The target was a quercetin dioxygenase-like cupin family protein from Alphaproteobacteria.

Target sequence: MALAHAKPGEVIGLRDEQVGATRTAALVKTSSFEAVRLGVQAGREIPWHHVPKELTLFCISGDVVLRLETREIQLRAGDWVFLEGGARHALSAHVDSTLLLTIML

Starting nanobody, numbered sequentially along the chain: QVQLQESGGGLVQAGGSLRLSCAASGSTSSISGMGWYRQAPGKQREFVAISTSSGNRYAGSVKGRFTISRDNAKNTVYLQMNSLEPEDTAVYYCNVYKLYFEYWGQGTQVTVSA

The two are predicted to dock like this:
């Protein structure tokens, strides 16, 4: 089910105190970027894929493994990373986790 | 939006075989994984198998008996289930990833009688 997108200037609280399983939801999609509140449940994997332009991941809560072709990156609350366009990646989590994902368009 | 249609469930005797199919339609570009989960009465939904560009993966309980395959031209995933046991009785759900988003089918019942 699609959620209503954020309006310009609207404050969206990402400080939700629920740790763990939250549904993945698009927050906004503009001509330039898409922002997503990304949920990764413990024991689940978002399969390998890529997107054509840069992306960023900010771990809001939990403990996430970001897999790249050459290495794994651990993201814990407060950690931020970006990937170049075309970088193949997969995600899994040690505990239910929430991230802010921004995808350049 | 991705729409999923499962088929192929039914009643089979132990030792028998069934083949499940799940066809994806709608916005099917960039599907990165297609797979199957199952839920037995009174139990949590559990992983069965997934097919991705990196290969196929199976739950330990079905490895050697179940085979997942895909027809990318038809956006369809199949689960060949051989040597079925009563413990395999469950509703089987198709699961598809399009980039970061999951989609689920409505499920198909598989019943394995002793």
């Amino acid at each position: 089910m699609a959620l209503a997108h954020a309006k310009p200037g609207e404050v969206i609280g990402l400080r939700d105190e629920q740790v763990g399983a939250t549904r993945t939801a698009a927050l906004v999609k503009t001509s330039s970027f898409e922002a997503v509140r990304l949920g990764v449940q413990a024991g689940r994997e978002i399969p390998w894929h890529h997107v054509p332009k840069e992306l960023t991941l900010f771990c809001i809560s939990g403990d996430v493994v970001l897999r790249l072709e050459t290495r794994e990156i651990q993201l814990r609350a407060g950690d931020w990373v970006f990937l170049e366009g075309g970088a193949r990646h997969a995600l899994s989590a040690h505990v239910d986790s929430t991230l802010l994902l921004t995808i350049m368009l | 939006q991705v729409q999923l249609q499962e088929s192929g469930g039914g009643l089979v005797q132990a030792g028998g075989s069934l083949r499940l199919s799940c066809a994806a339609s709608g916005s099917t570009s960039s599907i990165s994984g297609m797979g199957w989960y199952r839920q037995a009465p009174g139990k949590q939904r559990e992983f069965v198998a997934i097919s991705t560009s990196s290969g196929n993966r199976y739950a330990g309980s079905v490895k050697g008996r179940f085979t997942i395959s895909r027809d990318n031209a038809k956006n369809t995933v199949y689960l060949q289930m051989n040597s079925l046991e009563p413990e395999d009785t469950a509703v089987y759900y198709c699961n598809v990833y399009k980039l970061y988003f999951e989609y689920w089918g409505q499920g198909t019942q598989v019943t394995v009688s002793a």

All structures and binding outcomes described here were computed, not measured.

## Variant 1: Tryptophan at 97

The predicted binding verdict on Y97W was an improvement over the starting nanobody. In the binder's CDR3, Tyr97 had rested against the target's Ile46 and Pro47, and tryptophan covered the same pair. Both offer nonpolar surfaces that suit an aromatic face, though the unchanged partners left the source of the gain unclear.

Elsewhere, binder Ile50 reached target Pro47 and binder Ser54 formed a hydrogen bond to target Arg88, while binder Tyr100 lost touch with target Leu91. The variant became the running best.

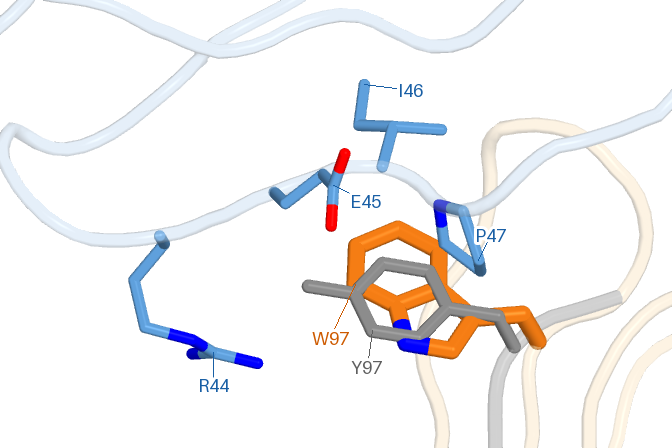
Y97W is shown near target Arg44, Glu45, Ile46 and Pro47, with the old side chain gray, the new one orange and the target's residues blue. Each close-up shows one of several predicted models, with close polar atoms joined by dashes; the text counts only contacts that most of the models share.

## Variant 2: Aspartate at 32, tyrosine at 97

Incorporating S32D+W97Y was predicted to reduce affinity sharply. Binder Ser32, in CDR1, had only grazed the target's Trp48 and His49, and the second change undid the tryptophan substitution. No reliable binding arrangement emerged, so there were no new contacts to interpret and the loss could not be divided between the changes. The Y97W design remained the running best.

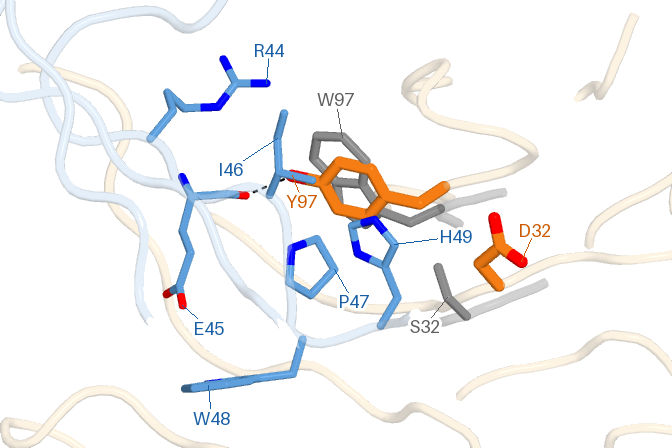
S32D+W97Y is shown with the target stretch from Arg44 to His49.

## Variant 3: Aspartate at 52, tyrosine at 101

The binder carrying T52D+F101Y outperformed the running best in predicted binding. In CDR2, Thr52 had made only glancing contact with the target's Pro47 and Trp48. Aspartate settled against both and hydrogen-bonded to the Trp48 backbone, a natural role for a short carboxylate beside a loop.

In CDR3, Phe101 had lain across the target's Thr24, Ala25, Ala26 and Val36. Tyrosine kept Thr24 and Val36, left the alanines, and added a hydrogen bond to target Glu34. Meanwhile, binder Ser54 lost its bond to target Arg88, and binder Tyr100 stopped packing against target His89 while still hydrogen-bonding to it. Either new bond may have helped, and both changes were carried forward.

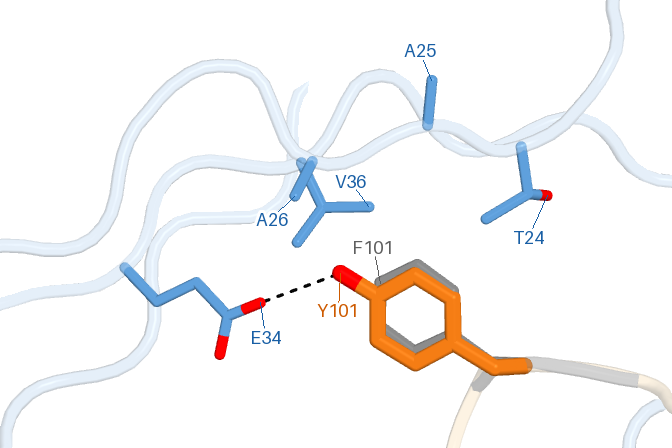
F101Y is shown with target Thr24, Ala25, Ala26, Glu34 and Val36.

## Variant 4: Isoleucine at 53

The S53I variant gained predicted affinity. Binder Ser53, in CDR2, had offered a hydrogen bond to the target's Arg88. Isoleucine gave up that bond and instead fitted against the target's Trp48, His49 and Arg88. Rings and the long stem of an arginine can all receive a hydrocarbon side chain, and the wider contact probably outweighed the lost bond. The running best now carried T52D+S53I+Y97W+F101Y.

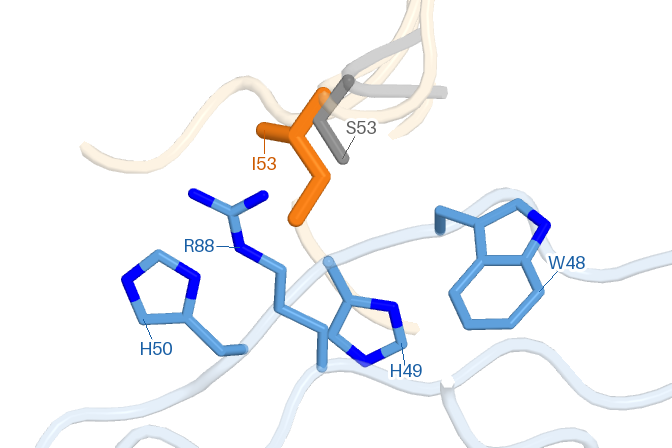
S53I is shown with target Trp48, His49, His50 and Arg88.

## Variant 5: Phenylalanine at 97, isoleucine at 99

The modelled grip of the W97F+L99I variant was far looser than that of the running best. Phenylalanine retained the contacts of binder Trp97 with target Ile46 and Pro47. Binder Leu99, also in CDR3, had spanned the target's His49 and Val51, whereas isoleucine, which branches closer to the backbone, reached only His49.

New contacts did not compensate: binder Ile53 made a backbone hydrogen bond with target Arg88, and binder Tyr101 and Trp104 met target Ala25 and Arg44, respectively. The missing Val51 contact was a plausible cause, but this variant alone could not separate the changes. Neither was kept.

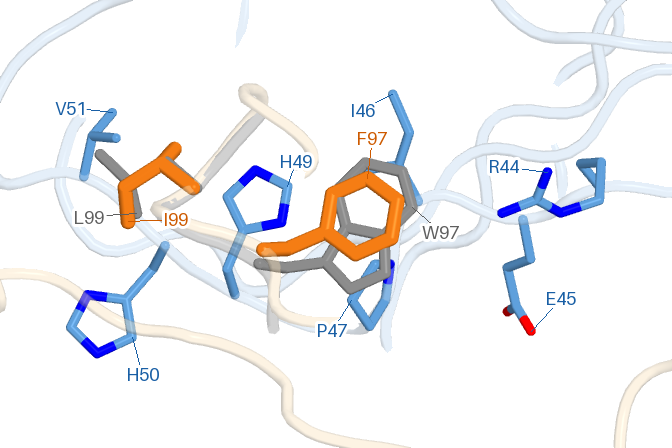
W97F+L99I is shown with target Arg44 to Pro47 and His49 to Val51.

## Variant 6: Leucine at 100

For Y100L, the computed verdict was much worse binding. Binder Tyr100, in CDR3, had nestled among the target's Leu38, Ile46, His49, Leu101 and Ile103, forming hydrogen bonds to His49 and His89. Leucine still touched Leu38, Ile46 and Leu101, but lost the other contacts and both bonds.

The site appeared to be a pocket with hydrophobic walls and polar partners. Tyrosine could serve both through its ring and hydroxyl, while the shorter leucine served only part of the wall. Tyr100 was retained.

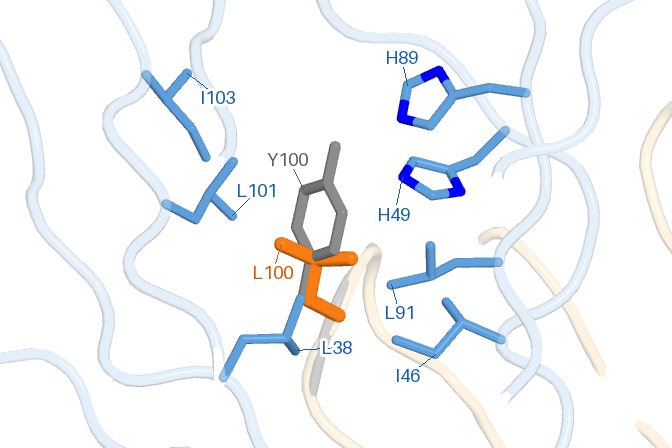
Y100L is shown with target Leu38, Ile46, His49, His89, Leu91, Leu101 and Ile103.

## Variant 7: Alanine at 97

Introducing W97A was expected to lower affinity. With only a methyl group in place of its rings, binder residue 97 kept contact with target Pro47 but could no longer reach Ile46.

The surroundings of target Arg44 also shifted. It lost its hydrogen bond from binder framework residue Tyr37, gained contact with binder Trp104, and lay close to the like charge of binder Arg45. An aromatic ring at 97 may therefore have both covered nonpolar surface and supported the neighbouring polar contacts. The change was discarded.

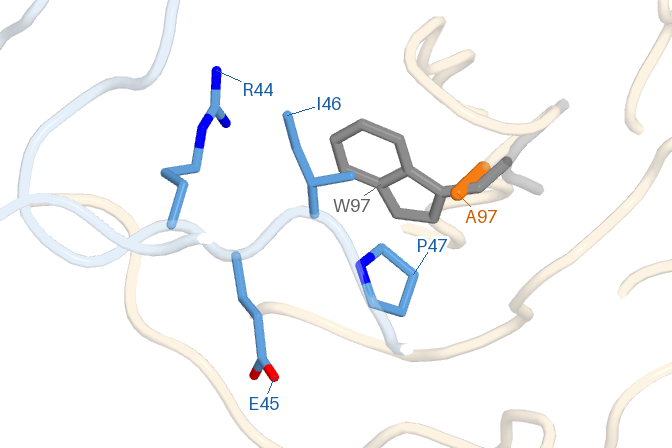
W97A is shown with target Arg44, Glu45, Ile46 and Pro47.

## Variant 8: Glutamate at 52, phenylalanine at 101

With D52E+Y101F, the binder fell far short of the running best in predicted binding. Glutamate at 52 reproduced the aspartate's contacts with target Pro47 and Trp48, including the backbone hydrogen bond. Phenylalanine at 101 stayed on target Thr24 and Val36 and regained Ala26, but had no hydroxyl for Glu34.

That bond was the visible loss, yet the longer acid might also have fitted poorly despite keeping its partners. The pair could not distinguish these explanations, and the running best stood.

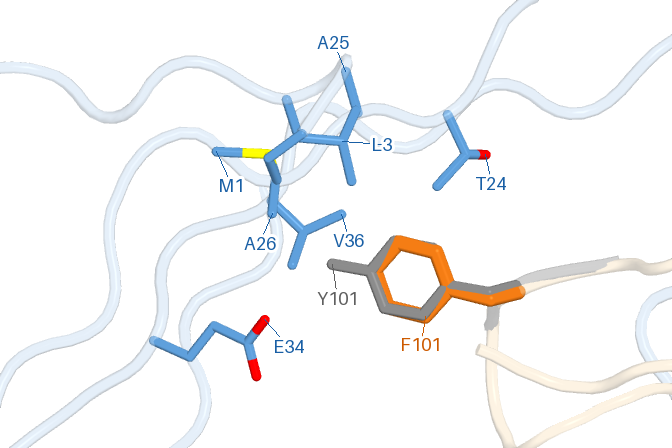
Y101F is shown with target Met1, Leu3, Thr24, Ala25, Ala26, Glu34 and Val36.

## Variant 9: Aspartate at 32

The S32D variant lost predicted affinity. Where binder Ser32 had merely brushed the target's Trp48 and His49, aspartate pressed against His49, and binder Leu99 lost its own contact with that histidine. The new side chain may have disturbed a useful nonpolar contact while placing a charge at the interface without a bonding partner. Ser32 stayed.

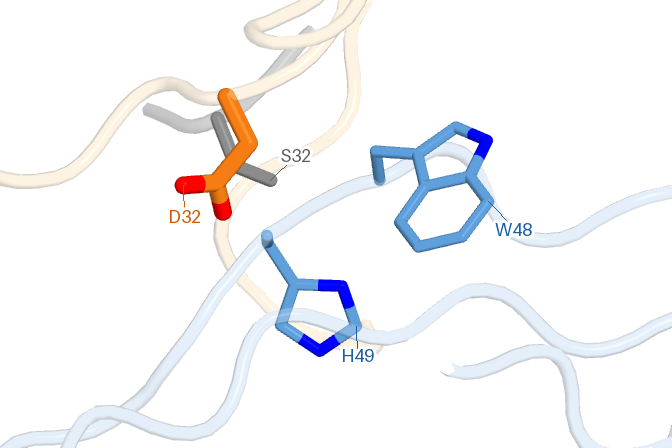
S32D is shown with target Trp48 and His49.

## Variant 10: Asparagine at 52

The D52N variant's predicted hold on the target was looser than before. Asparagine is nearly the size of aspartate, but replaces the charged carboxylate with a neutral amide. It kept contact with target Pro47 while losing both the packing against Trp48 and the bond to its backbone. Similar shape was apparently insufficient, perhaps because the carboxylate was the better hydrogen-bond acceptor. Asp52 was kept.

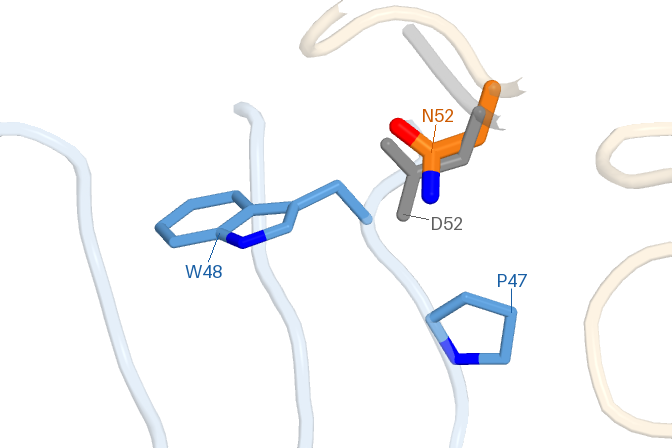
D52N is shown with target Pro47 and Trp48.

## Variant 11: Glycine at 54

The modelled verdict on S54G was essentially steady binding. Binder Ser54, in CDR2, had leaned on the target's Trp48, and glycine left only a faint contact. Removing the side chain at so little cost suggested that it contributed little. With no clear gain, the running best was unchanged.

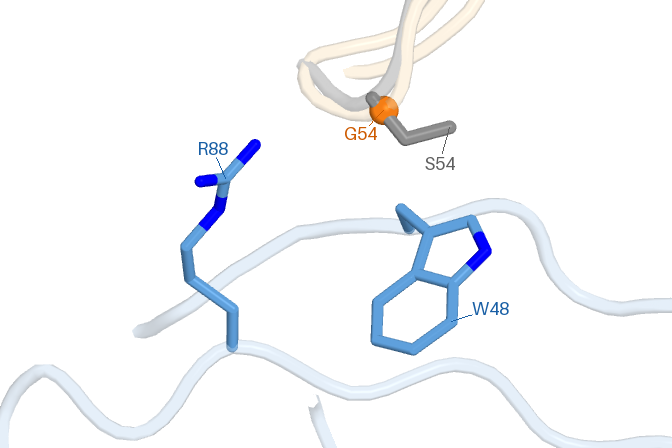
S54G is shown with target Trp48 and Arg88.

## Variant 12: Threonine at 52

Incorporating D52T was predicted to weaken binding. This restored the binder's original threonine while leaving Tyr101 in place. Like asparagine, threonine touched target Pro47 but lost the packing and backbone bond at Trp48. The reversal showed that Asp52 had predicted value of its own in the running best, and it was retained.

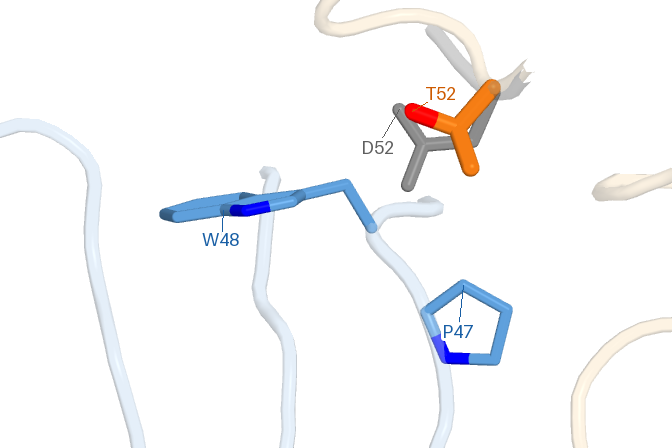
D52T is shown with target Pro47 and Trp48.

## Variant 13: Asparagine at 32 and 100

The binder bearing S32N+Y100N greatly underperformed the running best in computed binding. Asn32 went beyond the serine's marginal contacts, meeting target His49 and hydrogen-bonding to the backbone of target Pro47. Asn100, like leucine before it, touched only the target's Leu38, Ile46 and Leu101, and made neither histidine bond.

A short polar amide among hydrophobic walls was the likelier liability, given the result with Y100L, although neither change was tested alone. Both were dropped.

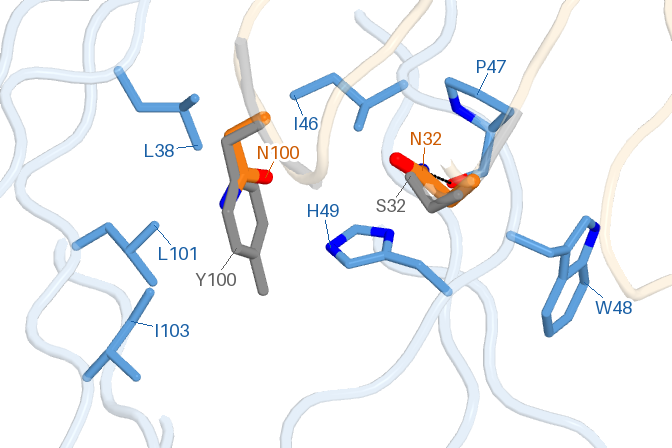
S32N+Y100N is shown with target Leu38, Ile46 to His49, Leu101 and Ile103.

## Variant 14: Phenylalanine at 97

The W97F variant roughly kept its predicted affinity. Phenylalanine covered the target's Ile46 and Pro47 as tryptophan had, so a single ring seemed sufficient. The earlier advantage over tyrosine was thus unlikely to reflect size alone, and the tyrosine hydroxyl may have been poorly accommodated.

This result also pointed to L99I, alone or in combination, as the source of the large loss with W97F+L99I. Trp97 remained in the running best.

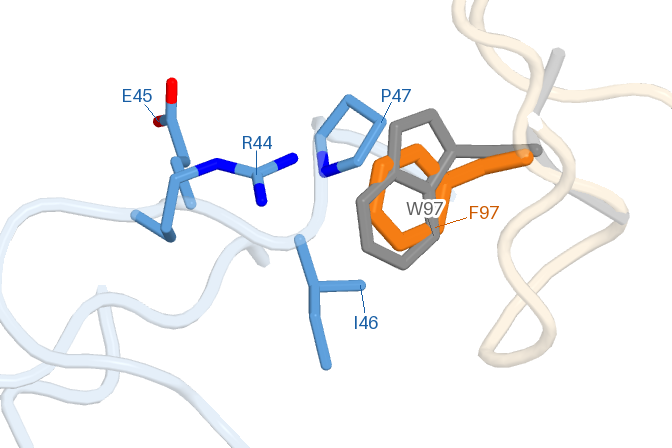
W97F is shown with target Arg44, Glu45, Ile46 and Pro47.

## Variant 15: Glutamate at 53

The I53E variant's expected grip was about as tight as before. Glutamate preserved the isoleucine's packing against target Trp48 and His49. It also formed hydrogen bonds to the side chain and backbone of target His50, and both a salt bridge and a backbone hydrogen bond with target Arg88.

These additions brought no net gain, possibly because they only repaid the cost of taking a charged group out of water. The running best kept Ile53.

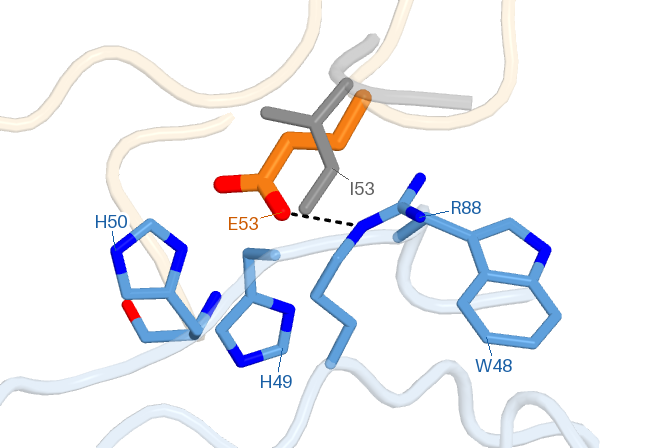
I53E is shown with target Trp48, His49, His50 and Arg88.

## Variant 16: Arginine at 32, tryptophan at 53

The predicted verdict on S32R+I53W was a steep decline in binding. Arg32 lay against target His49, which the serine had scarcely reached. Trp53 kept the isoleucine's partners, target Trp48, His49 and Arg88, and added His50. The contacts did not explain the loss. Two bulky side chains may have crowded the same target loop, but neither could be blamed individually, and neither was adopted.

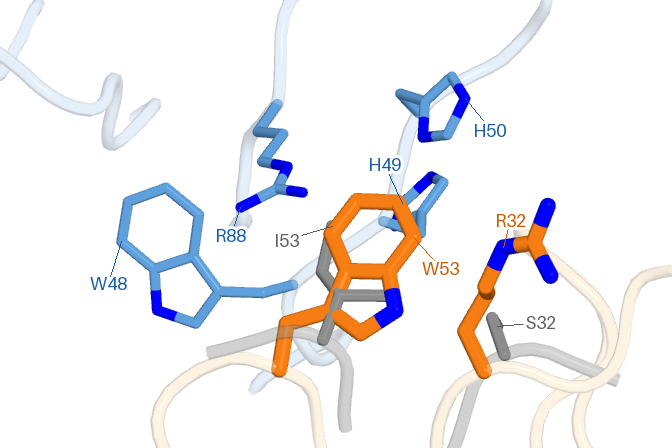
S32R+I53W is shown with target Trp48, His49, His50 and Arg88.

## Variant 17: Glutamate at 52

Introducing D52E was predicted to cut affinity severely. Glutamate again matched the aspartate's contacts with target Pro47 and Trp48 and its backbone bond, so the contacts gave no explanation. The extra methylene may have forced a strained fit or cost more flexibility on binding.

This change alone could account for the large loss with D52E+Y101F, which left the separate value of the Tyr101 hydroxyl unresolved. Asp52 stayed.

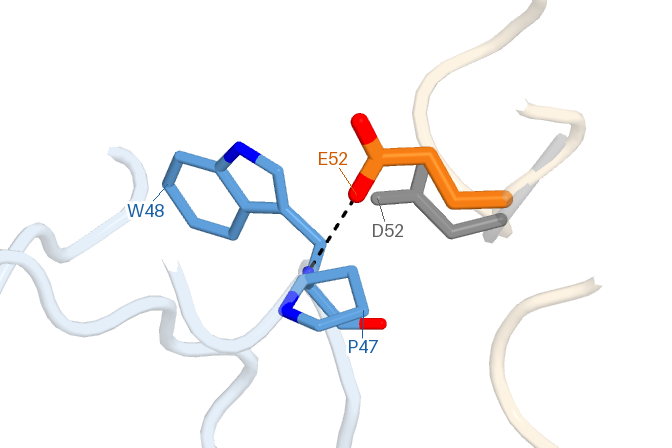
D52E is shown with target Pro47 and Trp48.

## The final design

The best design overall was variant 4, carrying T52D+S53I+Y97W+F101Y. It was predicted to bind far better than the starting nanobody, with a confidently modelled interface.

Final sequence: QVQLQESGGGLVQAGGSLRLSCAASGSTSSISGMGWYRQAPGKQREFVAISDISGNRYAGSVKGRFTISRDNAKNTVYLQMNSLEPEDTAVYYCNVWKLYYEYWGQGTQVTVSA

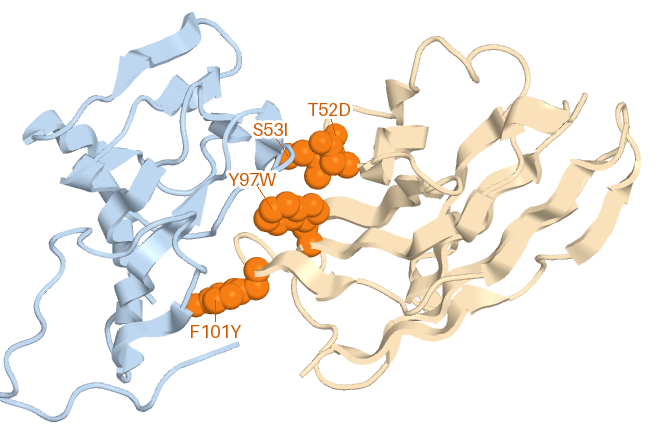
The whole final complex is shown with the target pale blue, the binder pale orange and the side chains that differ from the start as orange spheres.

In CDR3, the predictions favored tyrosine at binder position 100, filling the target's hydrophobic pocket and bonding to His49 and His89. They favored tryptophan or phenylalanine at 97, over target Ile46 and Pro47, and apparently leucine at 99, reaching target His49 and Val51. Tyr101 joined target Thr24, Val36 and Glu34, though its advantage over phenylalanine was never isolated.

In CDR2, they favored aspartate at 52, short and charged against the target's Trp48 backbone. Position 53 did equally well with isoleucine or glutamate, both long enough to lie against target Trp48 and His49, while 54 tolerated glycine. Binder Tyr37 and Glu102 paired with target Arg44, binder Arg57 with target Glu45, and binder Ile50 with target Pro47, but none of these was varied.

The predictions argued against shorter, nonaromatic residues at 97 or 100, against glutamate, asparagine or threonine at 52, and, less directly, against isoleucine at 99. They also favored leaving a small serine at 32, since every variant that enlarged it, alone or with another change, was predicted to bind more weakly.